The site on the bacterial glycine cleavage system H protein poses a mixed chemical problem. Acidic side chains, a loop lysine and nonpolar groups share one surface, and a binder must compensate for the water it strips from any charge it covers. The binder here is an antibody Fv. All structures and binding effects described below are computed, not measured.

Target sequence: MSEVPQNRNYLSSHEWAMPEDDHIVVGITEFAASELGELVYIELPEIGSEVHFDQQFGEIESVKAVSALNSPINGTVVEINSALVESQEAISETPYDDGWMMKIKPAEDSGMDNLLSPQDYESQLSE

Starting antibody: VH: QVQLVQSGAEVKKPGASVKVSCKAFGYTFTKYAIHWVRQAPGQGLEWVGWIFPSRGKTNYAQKFQGRVTMTRDTSISTAYMELSRLRSDDTAVYYCARAEMFGTGLGIWGQGTMVTVSS VL: DIQMTQSPSSVSASVGDRVTIACRASESIDNDLNWYQQRPGKAPQLLIYAASSLQSGVPSRFSGSGSGTDFTLTINSLQPEDFATYYCQQVLIVPLTFGGGTKLEIK

This is the structural model for those sequences.
């Protein structure tokens, strides 16, 4: 099992939130990508839309499964990784780097405090 | 708190259709796929398909393609499976089950709905 | 479609015994295998996912192993509530086919 990145925080549903300047970058973990298998589709939100803590912002589908993507924070979408719409491979290959999904300008009450630390998220994976 | 509650048992004649409902409680219905699995009396489990309630997207086992229709009503958090042109070997308990986030593990199951097809 | 073959079809055992159940896939499914328990008259219950990962709330006496085509469910120190039928399911690609089941009976 690959190490869980220490520079971001996590939802129990396997989304991550990483501070980058005045924005928050969002994606899913290596564990989530491996559980899905070969990806075939992703739906990302429109720039300018609002996202809310623990609410669906998009969806992802593989050859065997489909699931919601849940926002780790409250805020406004300022950027999306539009390359993922054409090819989802980066999510599987580099989920913590090129597999990023959206960048959020956090709301004043972003909910960042409610996220799991890397240590707590890693504990969840091992039970 | 999290549970799936299915409609009651059905008795049908060959050639008829049946529509089984599966109402979700205690979680956000649109976030998780719902699978349908059936079990003929004394037999094993057979996967029928899944529906993703958010967009209503479906995936059916080829064996049922053309006879099964899965739908949902998100306003009442309810999934449905309709099977048409029933025959005696469709007699089974039909289960709905919720897949885990990002996976295919069926962690929450309905109680099952017995469908009996006899002349 | 990927066929899943379970063996034995039934097994009798006593409380406290160690029991193993086998599941074979018709082609490699890596570790994409789930195990379920079904008690008489009840819906199935997820025990193990990804061949060896224990579902939350499942007793540690259950374990899964294997990859590729050959998989095993092991119950250490059998308890009265473990008297049930066990199914494997391949989850590599739809249709997500189940094995035929193994019925575990108390001796």
């Amino acid at each position: 099992m690959s190490e869980v990145p220490q520079n971001r925080n996590y939802l129990s549903s396997h989304e991550w939130a990483m501070p980058e300047d005045d924005h928050i970058v969002v994606g899913i973990t290596e564990f989530a990508a491996s559980e899905l298998g070969e990806l075939v589709y992703i739906e990302l939100p429109e720039i300018g839309s609002e996202v809310h803590f623990d609410q669906q912002f998009g969806e992802i589908e593989s050859v065997k499964a489909v699931s919601a993507l849940n926002s780790p924070i409250n805020g406004t979408v300022v950027e999306i990784n539009s390359a993922l719409v054409e090819s989802q491979e980066a999510i599987s290959e580099t989920p913590y780097d090129d597999g990023w999904m959206m960048k959020i300008k956090p709301a004043e009450d972003s909910g960042m405090d409610n996220l799991l630390s890397p240590q707590d998220y890693e504990s969840q994976l091992s039970e | 708190q999290v549970q799936l509650v299915q409609s009651g048992a059905e008795v049908k004649k060959p050639g008829a259709s049946v529509k089984v409902s599966c109402k979700a409680f205690g979680y956000t219905f649109t976030k998780y796929a719902i699978h349908w699995v059936r079990q003929a009396p004394g037999q094993g489990l057979e996967w029928v398909g899944w529906i993703f309630p958010s967009r209503g997207k479906t995936n059916y086992a080829q064996k049922f393609q053309g006879r099964v229709t899965m739908t949902r009503d998100t306003s009442i958090s309810t999934a449905y499976m309709e099977l048409s042109r029933l025959r005696s070997d469709d007699t089974a308990v039909y289960y709905c089950a919720r897949a885990e986030m990002f996976g295919t593990g069926l962690g929450i199951w309905g109680q099952g709905t017995m469908v009996t097809v006899s002349s | 479609d990927i066929q899943m073959t379970q063996s034995p079809s039934s097994v009798s055992a006593s409380v406290g015994d160690r029991v193993t159940i086998a599941c074979r896939a018709s082609e490699s499914i890596d570790n994409d295998l789930n195990w379920y328990q079904q008690r008489p008259g009840k819906a199935p219950q997820l025990l193990i996912y990804a061949a060896s990962s224990l579902q939350s709330g499942v007793p540690s006496r259950f374990s899964g192993s294997g990859s590729g085509t050959d998989f095993t469910l092991t119950i250490n120190s059998l308890q009265p509530e473990d008297f049930a039928t066990y199914y494997c399911q391949q989850v590599l690609i739809v249709p997500l086919t189940f094995g035929g089941g193994t019925k575990l009976e108390i001796k």

Numbering is sequential along each chain. Antibody residues are marked heavy or light, and unmarked residues belong to the target. The starting antibody serves as the first lead.

## Design 1: heavy M101N, light S56R

Heavy M101 in CDR-H3 rests against S13, while light S56 in CDR-L2 has no stable partner. Predicted binding after their change to asparagine and arginine, respectively, is about the same, and the current lead stays. Heavy N101 hydrogen-bonds to S67 and light R56 grazes E127, but heavy F102 loses its backbone hydrogen bond with L36. Gains and losses may cancel.

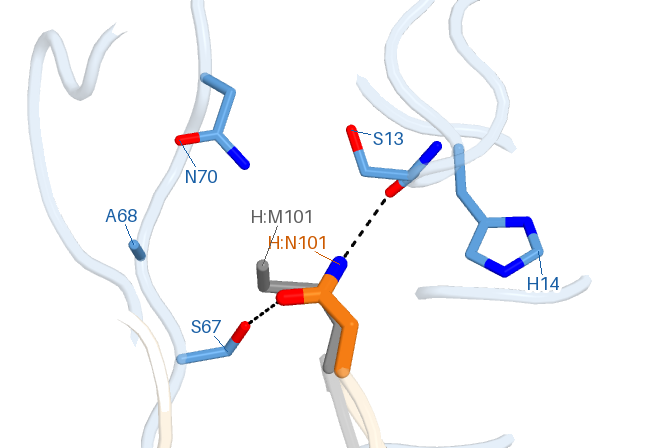
Heavy M101N near S13 and S67, with the old side chain gray, the new one orange and target residues blue. Throughout, dashed lines are the polar contacts of just the one model drawn; some don't hold up in repeat predictions, and the text doesn't count them.

## Design 2: heavy F52Q, heavy P53G

In CDR-H2, heavy F52 lies against E59, V66, S67 and A68, whereas heavy P53 makes no lasting contact. The computed verdict on glutamine and glycine here is strongly destabilizing, and the pair is dropped. No reliable bound structure emerges, so contacts cannot explain the loss or assign it to either change.

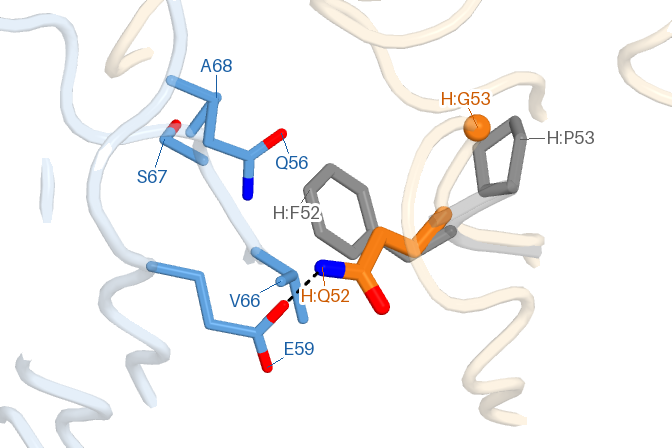
Heavy F52Q and P53G with E59, V66, S67 and A68.

## Design 3: heavy F102R

Heavy F102 in CDR-H3 sits among H14, I28, A32, L36, I60, S67 and L69, its backbone hydrogen-bonded to L36 and S67. With arginine, the modelled interaction loses much strength against the current lead, and phenylalanine stays. The variant cannot be placed confidently, but a charge is probably costly to bury in so nonpolar a pocket.

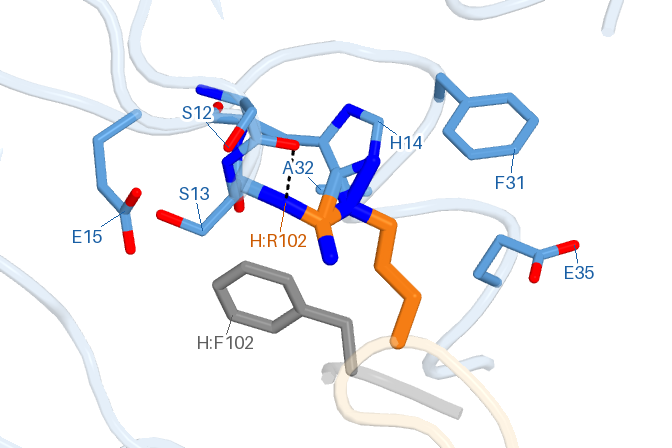
Heavy F102R with H14, F31, A32 and E35.

## Design 4: heavy G105N

Heavy G105 in CDR-H3 has no persistent contact. Asparagine can be thought of as a large predicted upgrade, and this design becomes the current lead. Heavy N105 only brushes E35. Elsewhere, heavy W50 gains a hydrogen bond to the K64 backbone and light V94 settles against K64, while heavy R55 stops packing against E59. The direct contact hardly explains the gain; replacing flexible glycine may favor a useful loop conformation.

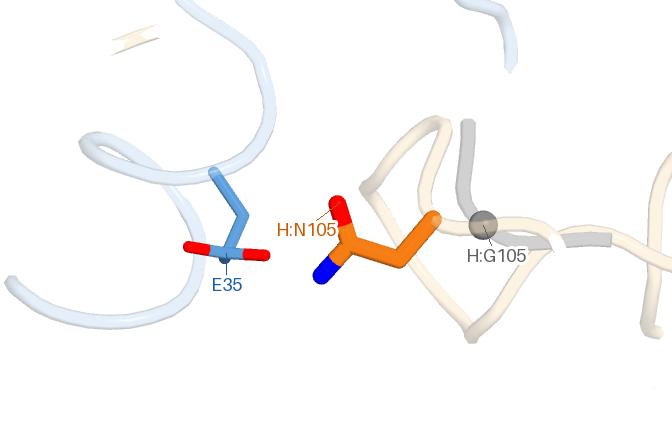
Heavy G105N beside E35.

## Design 5: light D32E

Light D32 in CDR-L1 forms a salt bridge with K64. In this antibody, glutamate boosts predicted binding and enters the current lead. The same salt bridge persists, so the contacts show no clear cause. The extra methylene may let the carboxylate reach the lysine with less strain.

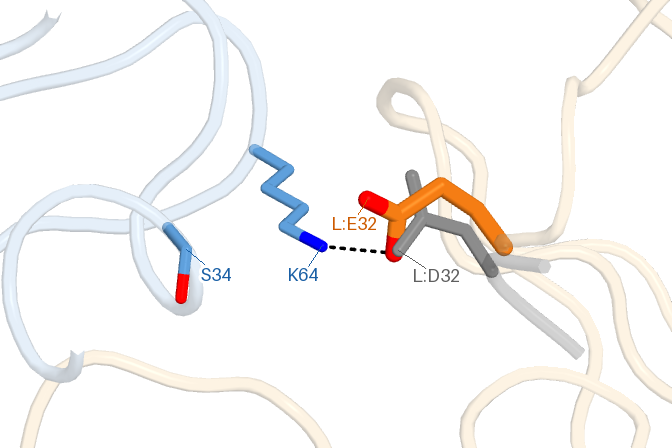
Light D32E with S34 and K64.

## Design 6: heavy K31H, light I93W

Heavy K31 in CDR-H1 pairs with the charge of D54, and light I93 in CDR-L3 leans on V63. Relative to the current lead, histidine and tryptophan seem to strongly disfavor the modelled complex, and neither is kept.

Heavy H31 contacts A68 and hydrogen-bonds to N70 but forfeits the salt bridge. Light W93 still meets V63, and heavy F52 and F102 gain contacts, yet light V94 loses its backbone hydrogen bond with V63. Either loss could contribute.

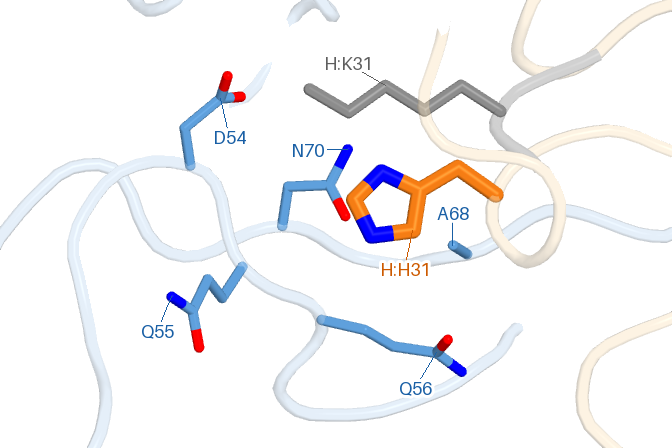
Heavy K31H with D54, A68 and N70.

## Design 7: heavy A33S

Heavy A33 in CDR-H1 does not consistently touch the target. Computed binding after the change to serine is essentially unchanged, and alanine remains. The added hydroxyl finds no steady target partner, which plausibly explains the indifference.

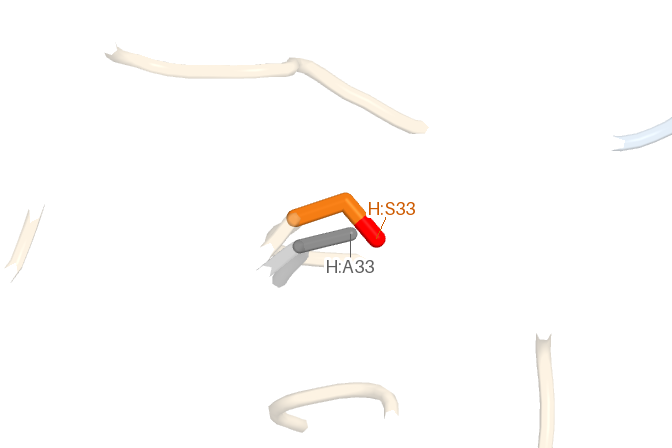
Heavy A33S, with no target residue close enough to draw.

## Design 8: light E32Q, light I93M

Light E32 holds the salt bridge to K64, and light I93 contacts V63. The predicted verdict on glutamine and methionine is destabilizing, so both are discarded. Light Q32 offers K64 a hydrogen bond without an opposing charge, and light M93 leaves V63 to skim K64. Despite gains at heavy F52 and F102, heavy W50 loses A65 and light V94 loses its bond with V63. Weaker charge pairing and a poorer loop fit are both plausible causes.

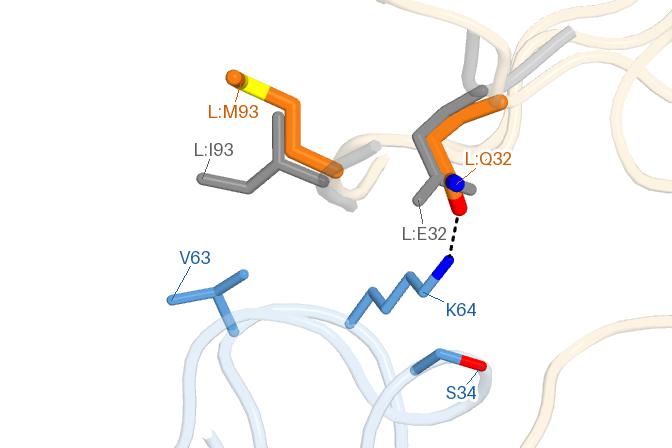
Light E32Q and I93M with S34, V63 and K64.

## Design 9: heavy F52H, heavy R55K

In CDR-H2, heavy F52 now covers V66, S67 and A68, and heavy R55 forms a salt bridge with E43. With histidine and lysine, the interaction roughly keeps the predicted strength of the current lead, which stands. Heavy H52 touches only V66, and heavy K55 preserves the bridge. Heavy K57 gains packing against E59, while heavy S54 loses a hydrogen bond to Q56. The broader phenylalanine contact appears dispensable.

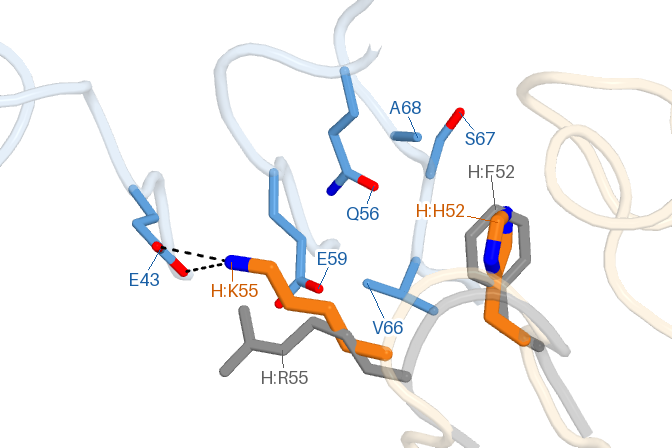
Heavy F52H and R55K with E43, E59 and V66.

## Design 10: light V94T

Light V94 in CDR-L3 shares a backbone hydrogen bond with V63 and rests on K64. Threonine is best regarded as neutral for predicted binding and is not adopted. It hydrogen-bonds to the V63 backbone and still meets K64, probably because its branched shape resembles valine.

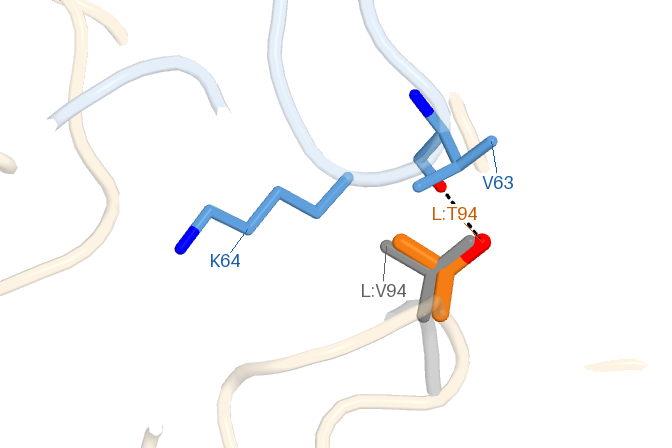
Light V94T with V63 and K64.

## Design 11: heavy F52Q, heavy M101I

Heavy F52 lies over V66, S67 and A68, and heavy M101 against S13. Here glutamine and isoleucine together boost computed binding, and both join the current lead. Heavy Q52 retains only V66, and heavy I101 keeps S13. Heavy K57 gains packing against E59, while heavy S54 loses Q56 and heavy F102 loses I28. These contacts do not explain the improvement, and neither change can be credited alone.

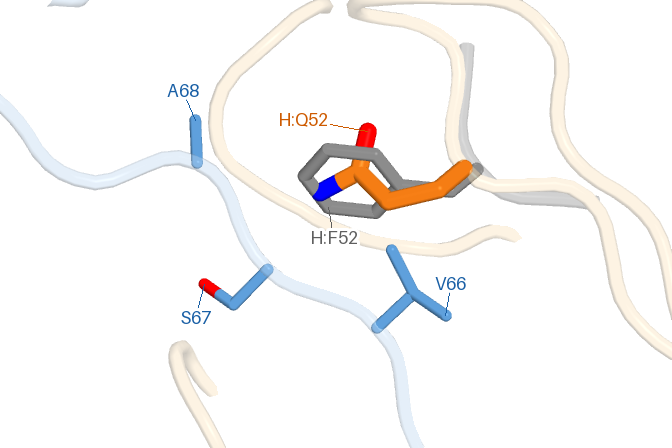
Heavy F52Q with V66, S67 and A68.

## Design 12: heavy R55H

Heavy R55 now forms salt bridges with E43 and E59. Relative to the current lead, histidine is predicted to disfavor complex formation sharply, and arginine stays. Heavy H55 hydrogen-bonds to E59 and lies against E59 and V66, and heavy Q52 bonds to the V66 backbone, but the bridges from heavy position 55 vanish. Since lysine is tolerated in design 9, short and largely uncharged histidine probably lacks the necessary reach and charge.

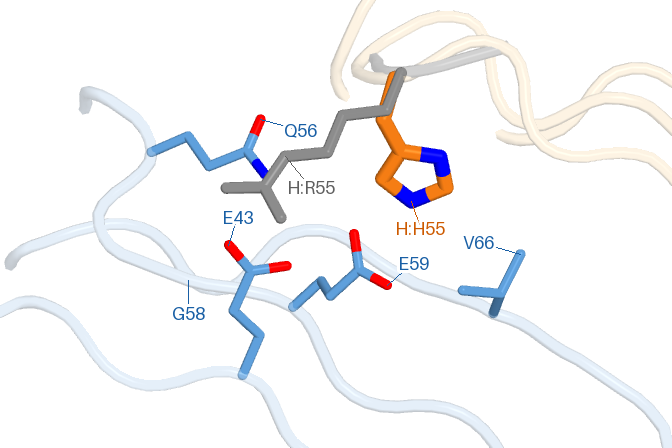
Heavy R55H with E43, E59 and V66.

## Design 13: light L96E

Light L96 in CDR-L3 makes glancing contact with K64. Expected binding after the change to glutamate is reduced, and leucine is retained. Light E96 finds no stable partner, and the bond between light V94 and V63 disappears, although heavy F102 and N105 gain hydrogen bonds to S67 and E35, respectively. An unpaired carboxylate may pay a desolvation cost even with a lysine nearby.

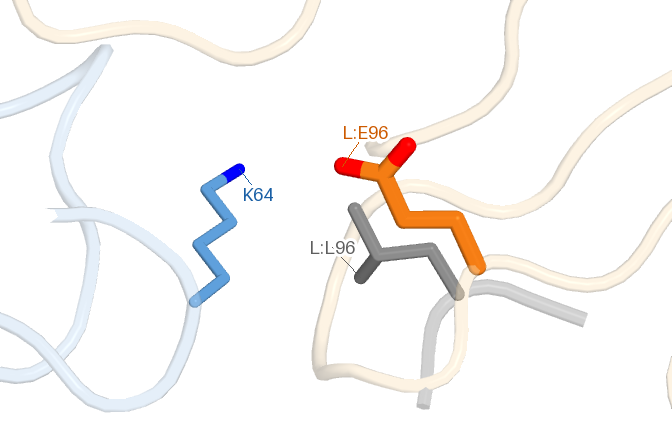
Light L96E near K64.

## Design 14: heavy P53G

Heavy P53 still lacks a steady contact. The computed verdict on glycine is neutral, and proline stays. Heavy G53 likewise has no partner, while hydrogen bonds appear from heavy Q52 to the V66 backbone and from the heavy F102 backbone to S67. This variant contains both changes of design 2, suggesting that their effect depends on the surrounding sequence.

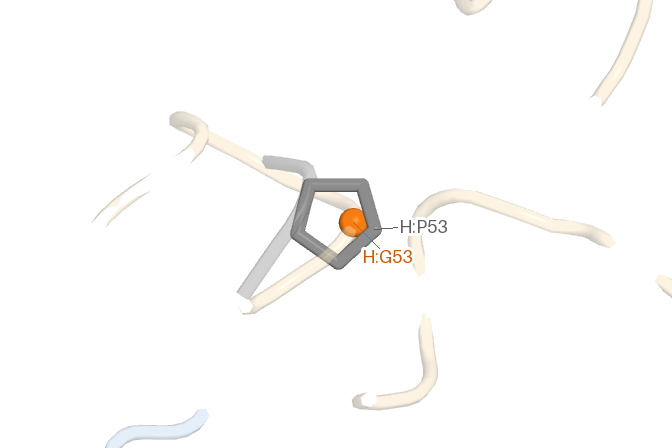
Heavy P53G, with no target residue near enough to show.

## Design 15: heavy G103D, light L92I

Heavy G103 in CDR-H3 grazes E35 and A65, as light L92 in CDR-L3 does V63 and K64. With aspartate and isoleucine, the modelled interaction loses strength against the current lead, and the pair is set aside. Light I92 keeps the same faint contacts, but heavy D103 brings negative charge close to E35. Heavy R55 and K57 lose their bridges to E59 and heavy W50 its packing on K64, despite new contacts around Q56. Repulsion is a likely contributor, though it is not isolated.

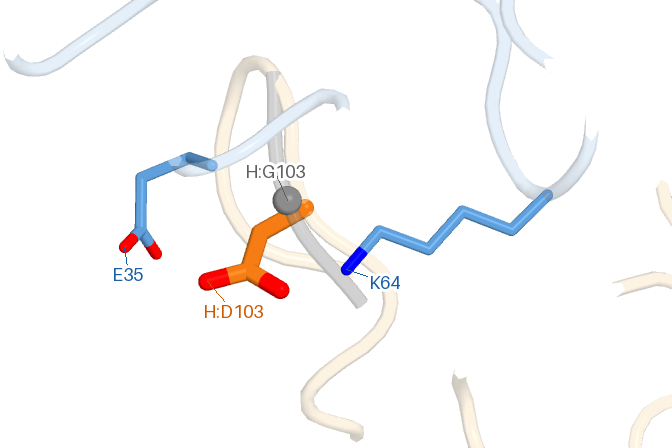
Heavy G103D with E35 and K64.

## Design 16: light V91I, light L96F

In CDR-L3, the backbone of light V91 hydrogen-bonds to K64, which light L96 just reaches. Isoleucine and phenylalanine amount to a predicted downgrade and are not kept. Light I91 preserves the bond and light F96 presses against K64, but light I93 loses V63, and light V94 loses both V63 and K64. The added bulk may displace the loop.

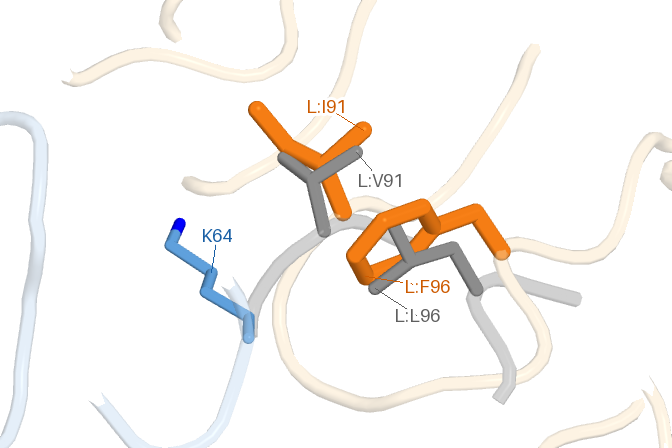
Light V91I and L96F around K64.

## What the predictions favor

The best design overall is design 11, which carries heavy F52Q, M101I and G105N with light D32E. Its interface is confidently modelled, and its predicted binding is far better than that of the starting antibody.

Final antibody: VH: QVQLVQSGAEVKKPGASVKVSCKAFGYTFTKYAIHWVRQAPGQGLEWVGWIQPSRGKTNYAQKFQGRVTMTRDTSISTAYMELSRLRSDDTAVYYCARAEIFGTNLGIWGQGTMVTVSS VL: DIQMTQSPSSVSASVGDRVTIACRASESIDNELNWYQQRPGKAPQLLIYAASSLQSGVPSRFSGSGSGTDFTLTINSLQPEDFATYYCQQVLIVPLTFGGGTKLEIK

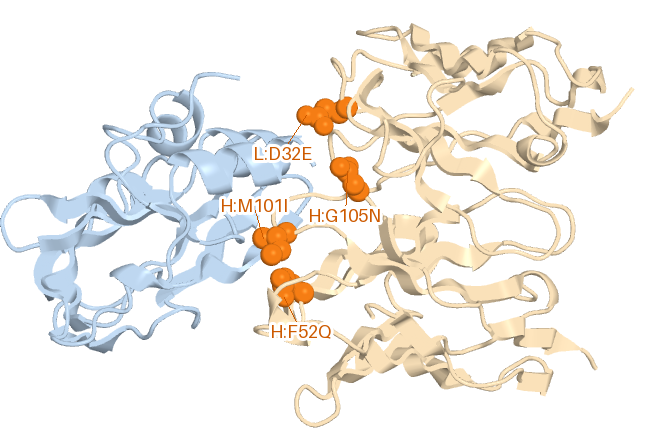
The final complex, with the target pale blue, the antibody pale orange and side chains that differ from the start as orange spheres.

The predictions favor phenylalanine at heavy 102 in the nonpolar pocket, together with long cationic side chains facing the acids: heavy K31 at D54, heavy R55 at E43 and E59, and heavy K57, itself never varied, at E59 and E61. Around K64 they favor glutamate at light 32, supported by heavy W50 and light V91, and a CDR-L3 that keeps light I93 and a small branched residue at light 94 against V63. Asparagine is preferred to glycine at heavy 105, and heavy Q52 and I101 are favored as a pair.

They argue against charge in the pocket, histidine at heavy 55 and an acid at light 96. Less certainly, because the changes come in pairs, they also disfavor an acid beside E35, loss of the salt bridges to D54 or K64, and extra bulk in CDR-L3.